The target was a RelE/StbE family addiction module toxin: MLNAEYTKAFQRDIKRLKRKHVDFTELKNVIRLVLEDTDEAKETLRRRHRAHRLQGGEWERVVECHVGNAGDWLAVWIREDGTAWFLRTGTHEEIFGN

The starting binder was a nanobody (VHH): DVQLVESGGGLVQPGGSLRLSCAASGFTSGIRVMSWFRQAPGKEREFIGAIIIMFRSTYYAVSEKGRFTISRDNSKNTLYLQMNSLRPEDTAVYYCAASPRVLSLRSESSYAYWGQGTLVTVSS

Predicted complex (target, then binder):
């Protein structure tokens, strides 16, 4: 089971989402699966949340997934030294559009 | 080609604060990660922390959590290291590094560009 770290950017994203009154059930489940780090949890992330490494050699250590079934909601993290660093969560534009 | 220039080093008393700057110039649009390292006399170069630029997300070595803060001014292509509660053990040359790729953040070999360093001395 990995340790969890939440960047200040991730925490700001969460505050933004709380103001929109979104349902956090799926994001909490994504976080649980990432931290569990078993083969089964990774397969659930791939199958249910379409988790994958970002394309391009410059991004190959960065993982993203879809939080919900519909709409544009992503979670982004990196794994290093037994820790999962949650970097961002939000729409494609909020995360990549800057 | 990217150039990194650190500044802001100097002599500070124990318990004091200091803010380091790293100005990036050249082809900076390709940089994905910037980081701070330090090297105390007679020791290996030590990772302090990094920022993944697209995400504005910072990652810190566990030992430095809470005293040091990394930030970046996108308009000036400048990375900062705010150091608080400084101790004599923080005496080192502080280096800025940058990479066009997100690799292992803690590894020196992940970074293609390095500054010359700025000396920080913490002494009575």
């Amino acid at each position: 089971m990995l340790n969890a770290e939440y960047t200040k950017a991730f925490q700001r994203d969460i505050k933004r989402l709380k103001r929109k009154h979104v349902d956090f059930t799926e994001l909490k489940n994504v976080i649980r699966l990432v931290l569990e780090d078993t083969d089964e949890a990774k397969e659930t992330l791939r199958r249910r949340h379409r988790a994958h490494r970002l394309q391009g050699g410059e991004w190959e250590r960065v993982v993203e997934c879809h939080v919900g079934n519909a709409g544009d909601w992503l979670a982004v993290w990196i794994r290093e030294d037994g820790t999962a660093w949650f970097l961002r969560t939000g729409t494609h534009e909020e995360i990549f559009g800057n | 080609d990217v150039q990194l220039v650190e500044s802001g080093g100097g002599l500070v008393q124990p318990g004091g604060s200091l803010r380091l700057s790293c100005a990036a110039s050249g082809f900076t649009s390709g940089i994905r990660v910037m980081s701070w390292f330090r090297q105390a006399p007679g020791k290996e170069r030590e990772f302090i922390g990094a920022i993944i630029i697209m995400f504005r997300s910072t990652y810190y070595a566990v030992s430095e959590k809470g005293r040091f803060t990394i930030s970046r001014d996108n308009s000036k292509n400048t990375l900062y290291l705010q150091m608080n509660s400084l101790r004599p053990e923080d005496t080192a040359v502080y280096y800025c590094a940058a990479s066009p790729r997100v690799l292992s953040l803690r590894s020196e070999s992940s970074y293609a560009y390095w500054g010359q360093g700025t000396l920080v001395t913490v002494s009575s």

The site spanned the target's strands (V62, V76, I78, E80, W85, L87, R88), nearby helical residues (R12, I95, F96) and a loop that included G57 to R61. The nanobody's CDR2 lay against the largely hydrophobic surface around target W59 and L87, CDR1 met E58 and W59, and CDR3 ran from that loop to the acidic pair E80 and D81. Numbering is sequential along each chain and follows no antibody scheme.

Nothing was measured experimentally, so all structures and effects on binding are predictions. Each trial was compared with the working design, the best variant up to that point.

## Trial 1: S104F

With S104F in CDR3, the binder was predicted to outbind the starting design by a wide margin. The serine had only grazed target R61 and E80, whereas phenylalanine packed against both, probably covering the hydrocarbon stretches of their side chains. The backbone of binder L103 also gained a hydrogen bond to target R61. The mutation was kept.

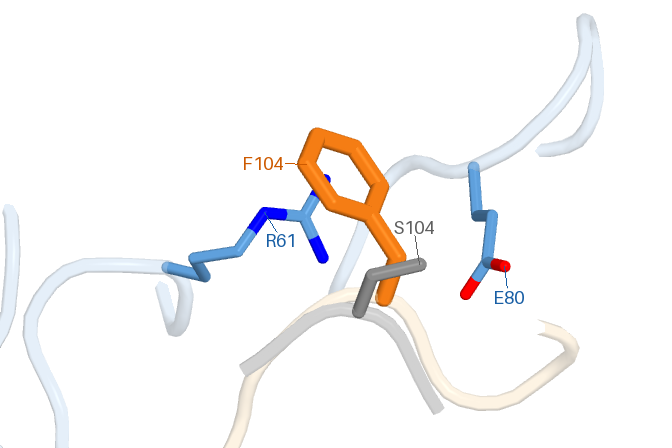
S104F beside target R61 and E80, with the old side chain in gray, the new one in orange and target residues in blue. Each close-up shows one of several predicted models, with close polar atoms joined by dashes; some don't hold up in repeat predictions, and the text doesn't count them.

## Trial 2: R106S

With R106S in CDR3, the modelled hold on the target tightened. Arginine had formed a salt bridge with target D81. Serine kept the backbone hydrogen bond to target E80 and added side-chain hydrogen bonds to both acids, suggesting that a short donor fitted them better than a long, flexible cation. R106S was carried forward.

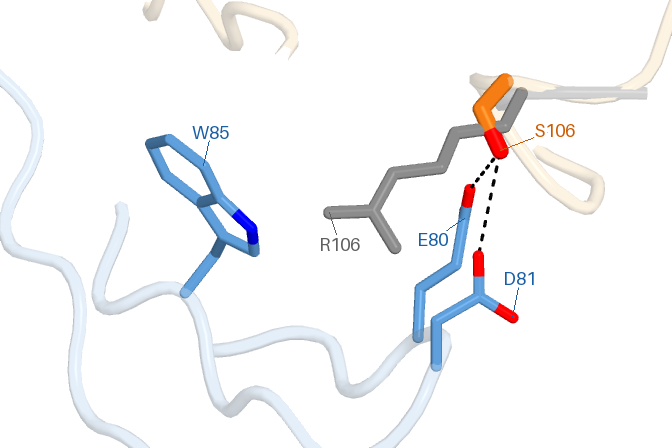
R106S with target E80, D81 and W85.

## Trial 3: S57T

With S57T in CDR2, the binder was expected to bind less avidly. Serine had hydrogen-bonded to the backbone of target L87. Threonine bonded to target T7 instead, and binder S106 lost its bond to target D81. The added methyl may have turned the hydroxyl away from its better partner, and S57 stayed.

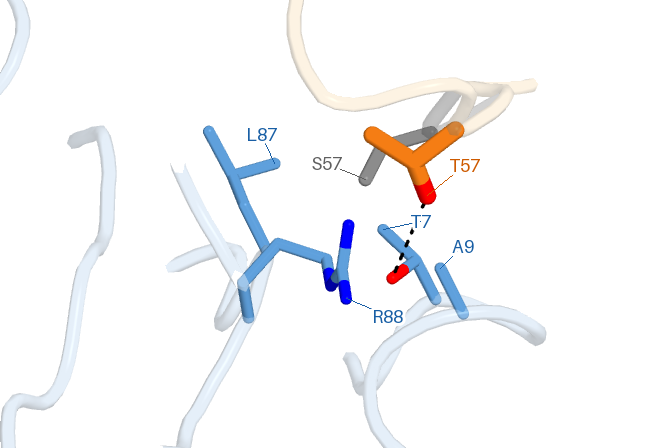
S57T with target T7, A9, L87 and R88.

## Trial 4: S57I

S57I made for a far worse predicted binder and was dropped. The variant could not be placed reliably on the target, so its contacts were unknown. Isoleucine lacks the hydroxyl that had reached the backbone of target L87, and it may have been too bulky beside target T7.

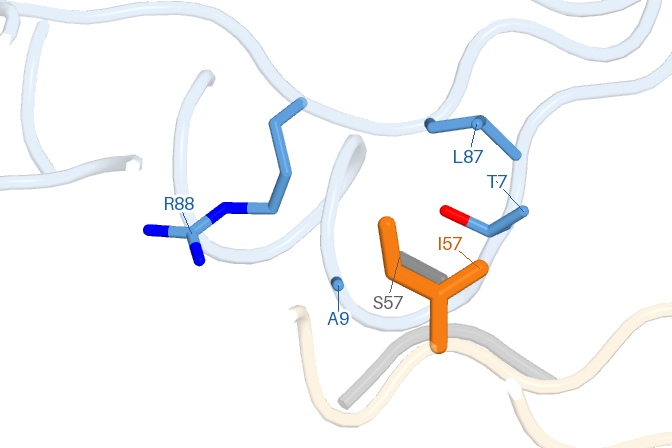
S57I near target T7, A9, L87 and R88.

## Trial 5: L103I

Carrying L103I in CDR3, the binder was computed to fall far short of the working design. Isoleucine lay against target E60 and R61, but the backbone hydrogen bond that leucine had made to R61 was gone. Branching at the beta carbon restricts the backbone and may have strained the loop. Leucine was retained.

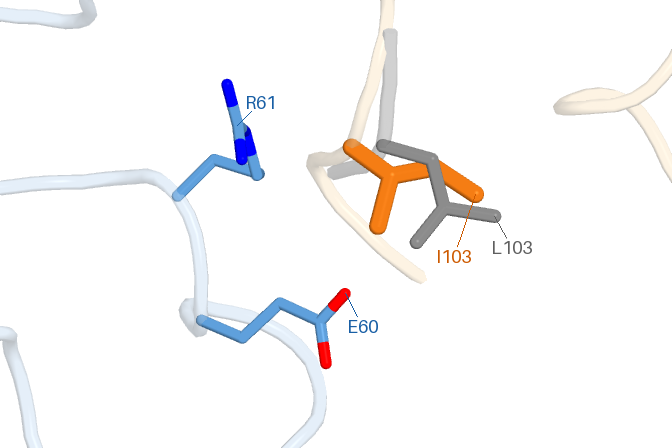
L103I beside target E60 and R61.

## Trial 6: R32A

With R32A in CDR1, the modelled binder appeared to underperform the working design. Arginine had rested against target E58 and W59 and formed a salt bridge with E58, while alanine scarcely reached W59. A new contact between binder I52 and target W59 evidently did not make up for this, and R32 stayed.

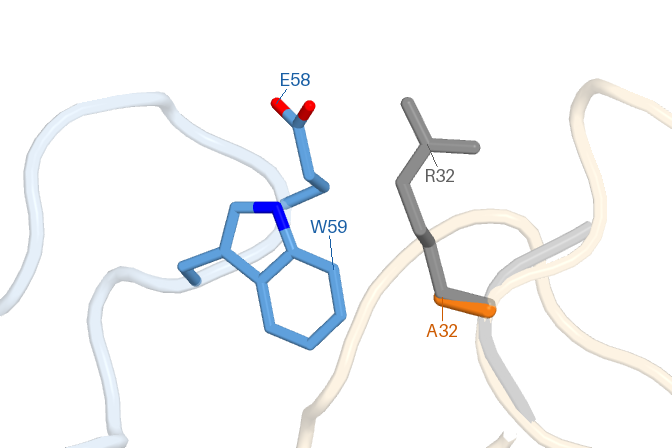
R32A with target E58 and W59.

## Trial 7: R101Y

With R101Y in CDR3, the predicted hold loosened. Arginine had donated a hydrogen bond to the backbone of target G57 and paired with the charge of E60. Tyrosine only leaned on target G57 and E58, which suggested that this acidic loop preferred a cationic partner. The mutation was set aside.

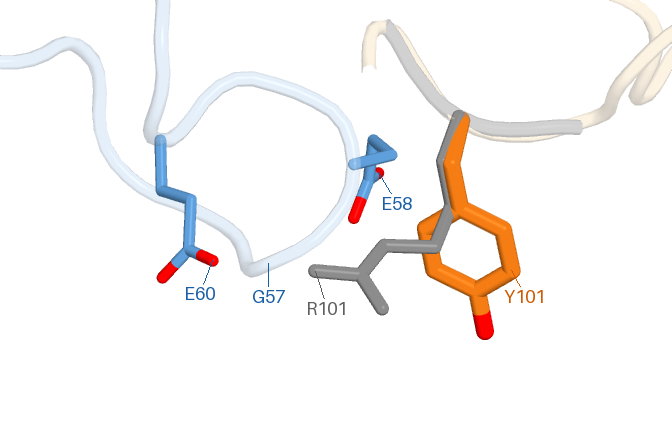
R101Y with target G57, E58 and E60.

## Trial 8: L103V

With L103V, the binder was predicted to bind far less avidly. Valine touched target E60 but lost the backbone hydrogen bond to R61, while binder L105 picked up a contact with target I78. Like isoleucine, valine is beta-branched, which again pointed to loop shape. The working design was unchanged.

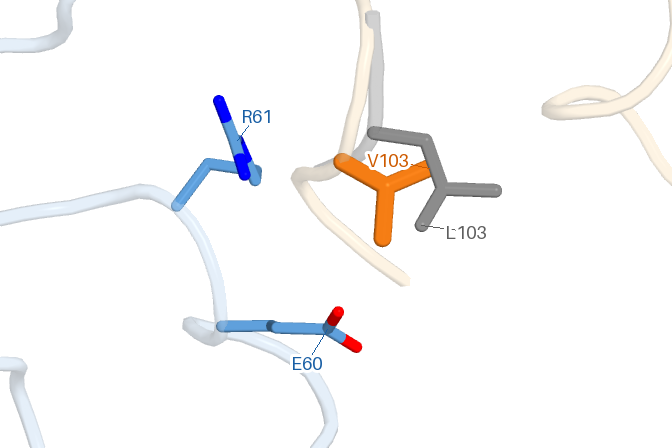
L103V beside target E60 and R61.

## Trial 9: F55E

F55E, in CDR2, made for a much poorer binder in the prediction and was discarded. Phenylalanine had nestled among target W59, V62, V76, L87, R88, I95 and F96, with a backbone hydrogen bond to R88. No trustworthy complex emerged with glutamate, plausibly because burying a charge in so hydrophobic a pocket is costly.

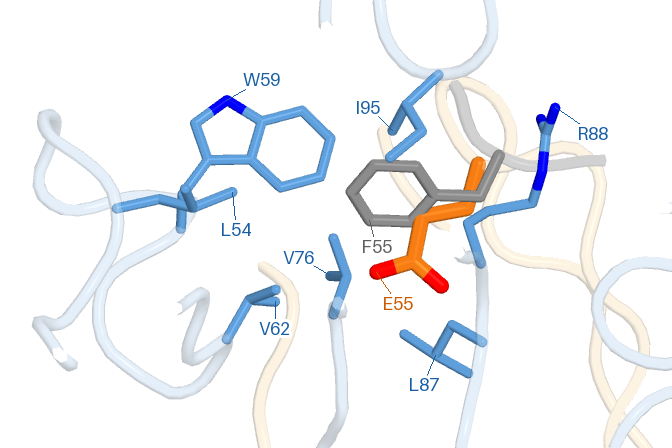
F55E laid onto the earlier design's pose, with target L54, W59, V62, V76, L87, R88 and I95.

## Trial 10: F55W

With F55W included, the binder was expected to trail the working design by a long way. Its position on the target was uncertain, leaving no new contacts to compare. Tryptophan is also aromatic, but may have been too large for the pocket that phenylalanine filled. F55 remained.

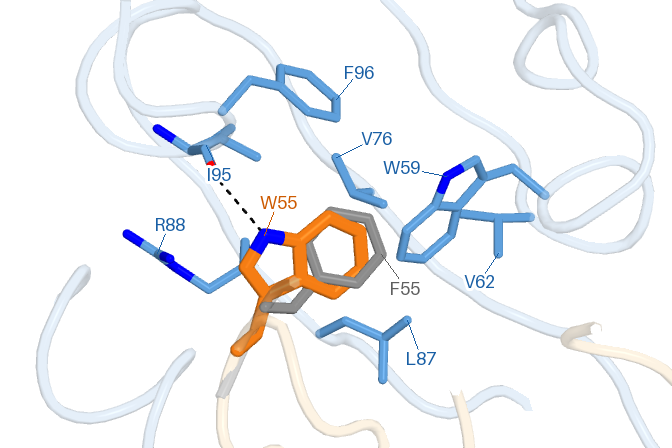
F55W among target W59, V62, V76, L87, R88, I95 and F96.

## Trial 11: T58V

With T58V in CDR2, the binder was predicted to outbind the working design. Both residues merely brushed target T7 and W85, so their own contacts did not explain the gain. Binder Y60, in the framework, came to rest on target W85, and L103 lost its backbone bond to target R61, so the effect may have been indirect. T58V joined the working design.

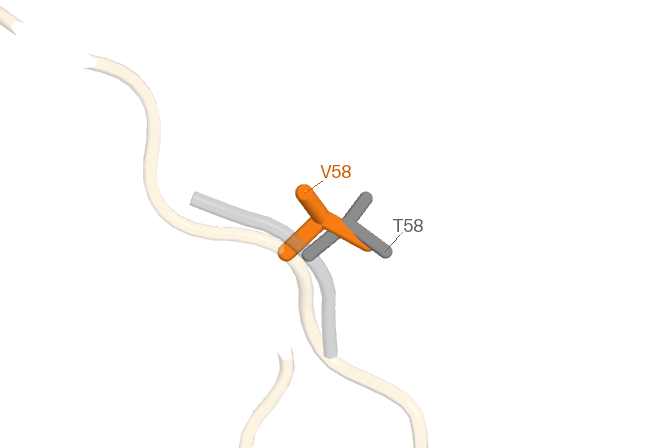
T58V, with no target residue close enough to be drawn.

## Trial 12: Y59W

With Y59W in CDR2, the computed hold weakened. Tryptophan kept tyrosine's contacts with target E80 and W85 and reached I78, and binder L103 regained its bond to target R61. However, binder Y60 came away from target W85, perhaps displaced by the larger ring. Tyrosine was kept.

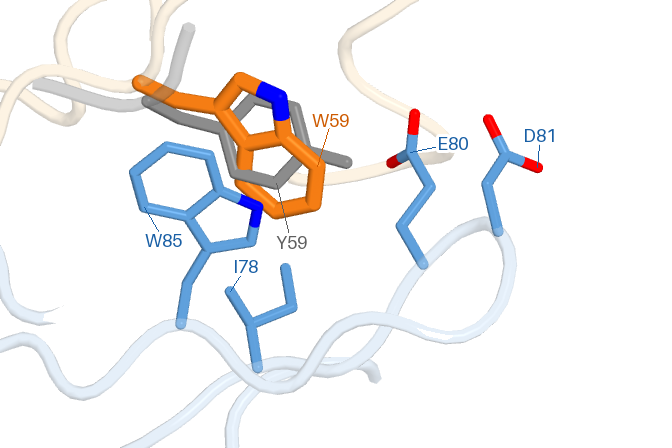
Y59W with target I78, E80, D81 and W85.

## Trial 13: R56E

With R56E in CDR2, the binder was expected to bind much as before. Arginine had sat near the like charges of target R12 and R88, and glutamate formed a salt bridge with R12. The contacts did not explain why this brought no benefit, though water may have screened the charges. R56 stayed.

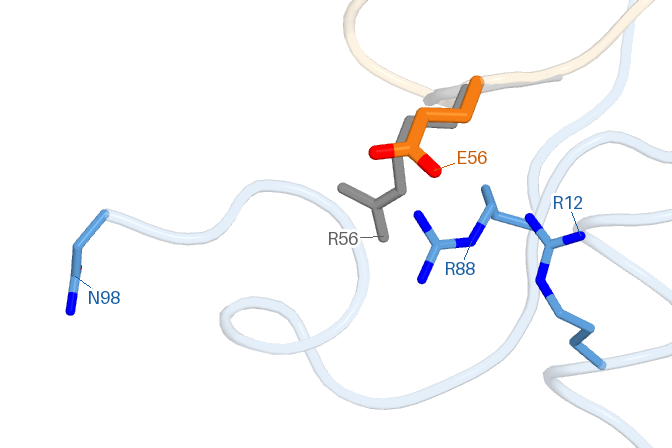
R56E with target R12, R88 and N98.

## Trial 14: L103Y

L103Y left predicted binding essentially unchanged and was not adopted. Leucine had by now been lying against target E60. Tyrosine lay against R61 instead, and binder Y60 lost touch with target W85. Tolerance of this large residue fitted the idea that beta-branching had been the difficulty with isoleucine and valine.

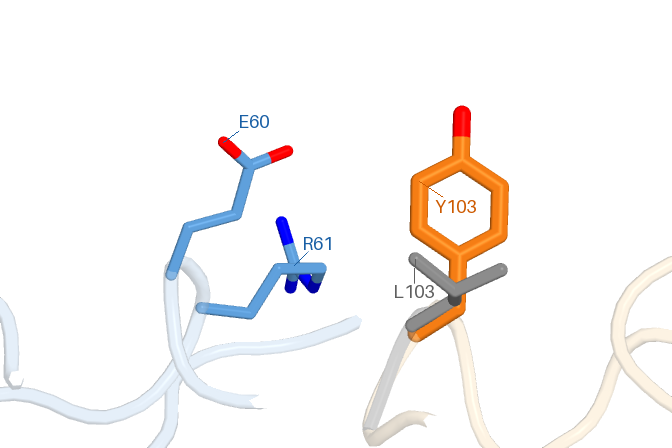
L103Y beside target E60 and R61.

## Trial 15: F55W with V58 present

With F55W included again, now alongside T58V, the binder was computed to fall far below the working design. Tryptophan met all of phenylalanine's partners plus target L54, and hydrogen-bonded to the backbone of I95. Yet its own backbone bond to target R88 was missing, as was the bond from binder S57 to target L87. The larger ring probably pushed CDR2 out of position, and it was rejected.

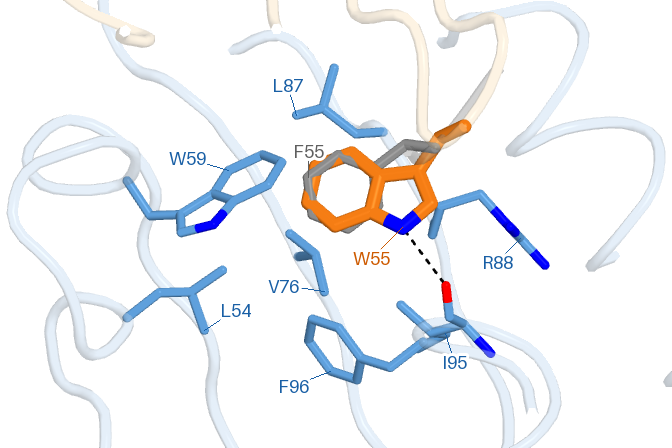
F55W among target L54, W59, V76, L87, R88, I95 and F96.

## Trial 16: R56D

With R56D in place, the modelled binder appeared to match the working design. Aspartate replaced the like-charge pairing with a salt bridge to target R12, and binder L103 recovered its backbone bond to target R61. As with glutamate, charge here seemed to count for little, and arginine was left in place.

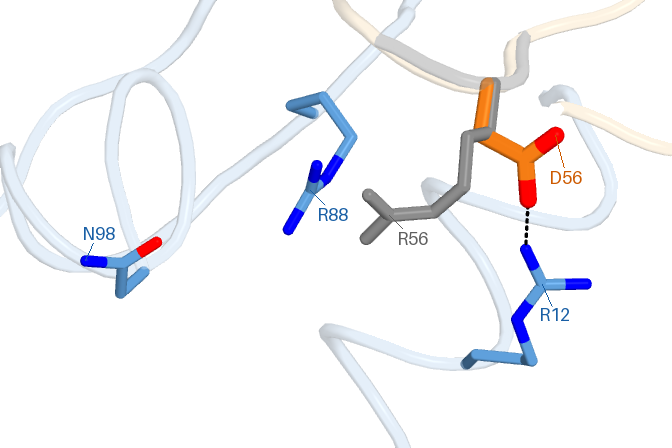
R56D with target R12, R88 and N98.

## Trial 17: I52Y

With I52Y in CDR2, the predicted hold loosened sharply. Tyrosine still touched target L87, but the contacts around it shifted. Binder R32 exchanged its salt bridge with target E58 for a bond to the backbone of target G56, binder F55 traded target I95 for L54, and binder S57 went from packing against target T7 to hydrogen-bonding with it. The ring seemed to crowd its neighbours, and I52 stayed.

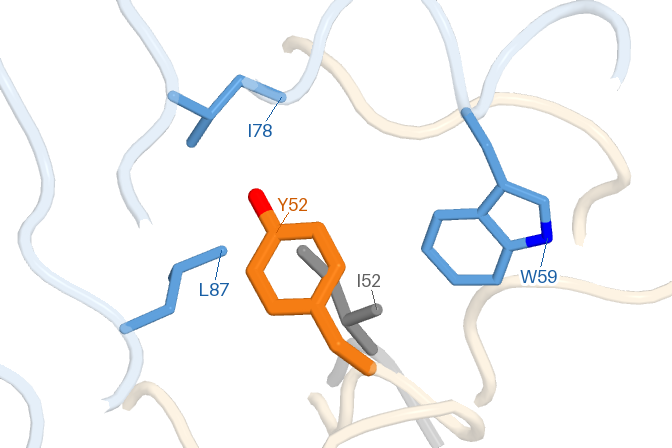
I52Y with target W59, I78 and L87.

## Trial 18: F104S

With the reversion F104S, the binder was expected to bind far less avidly. Serine made a hydrogen bond to target E80 but gave up the ring's packing against R61 and E80. In agreement with the first trial, covering these residues appeared to matter, and F104 was retained.

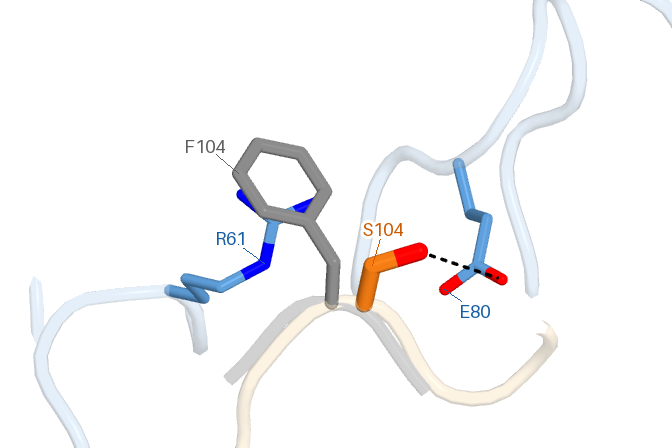
F104S beside target R61 and E80.

## Trial 19: L105S

L105S, in CDR3, made for a far weaker predicted binder and was dropped. Leucine had rested on target I78 while its backbone hydrogen-bonded to E80. The serine variant gave no dependable arrangement on the target, possibly because that hydrophobic contact had helped seat the loop.

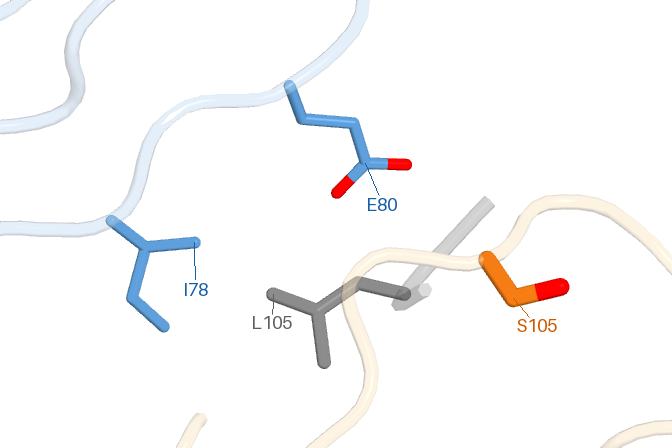
L105S beside target I78 and E80.

## The resulting design

The best design combined T58V, S104F and R106S. Its interface was modelled with confidence, and it was predicted to bind far better than the start.

Its sequence was: DVQLVESGGGLVQPGGSLRLSCAASGFTSGIRVMSWFRQAPGKEREFIGAIIIMFRSVYYAVSEKGRFTISRDNSKNTLYLQMNSLRPEDTAVYYCAASPRVLFLSSESSYAYWGQGTLVTVSS

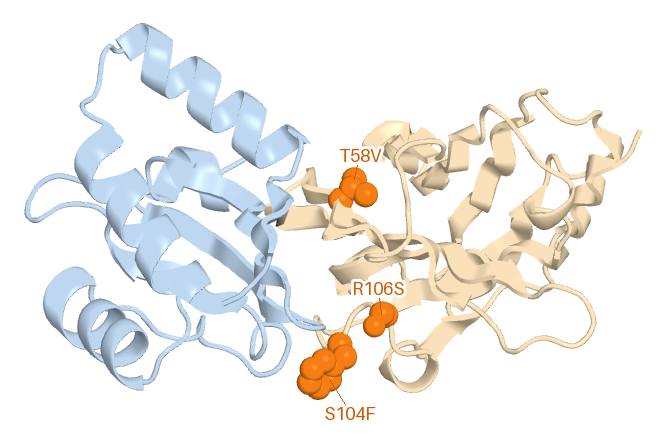
The final complex, with the target in pale blue, the binder in pale orange and side chains that differ from the start as orange spheres.

In CDR2, the predictions favored phenylalanine at 55 to fill the target's hydrophobic pocket, isoleucine over tyrosine at 52, and a small serine at 57 to bond with the backbone of target L87. Valine was preferred to threonine at 58, and tyrosine to tryptophan at 59. Arginines at binder positions 32 and 101 suited the target's acidic loop. Further along CDR3, the predictions favored an aromatic ring at 104 over target R61 and E80, a hydrophobic leucine at 105 against I78, and a short hydrogen-bond donor at 106 beside E80 and D81.

They argued against a negative charge or a larger ring at binder position 55, beta-branched residues at 57 and 103, and serine at 104 or 105. Position 56 accepted either charge, so an added salt bridge was not in itself a reason to expect tighter binding.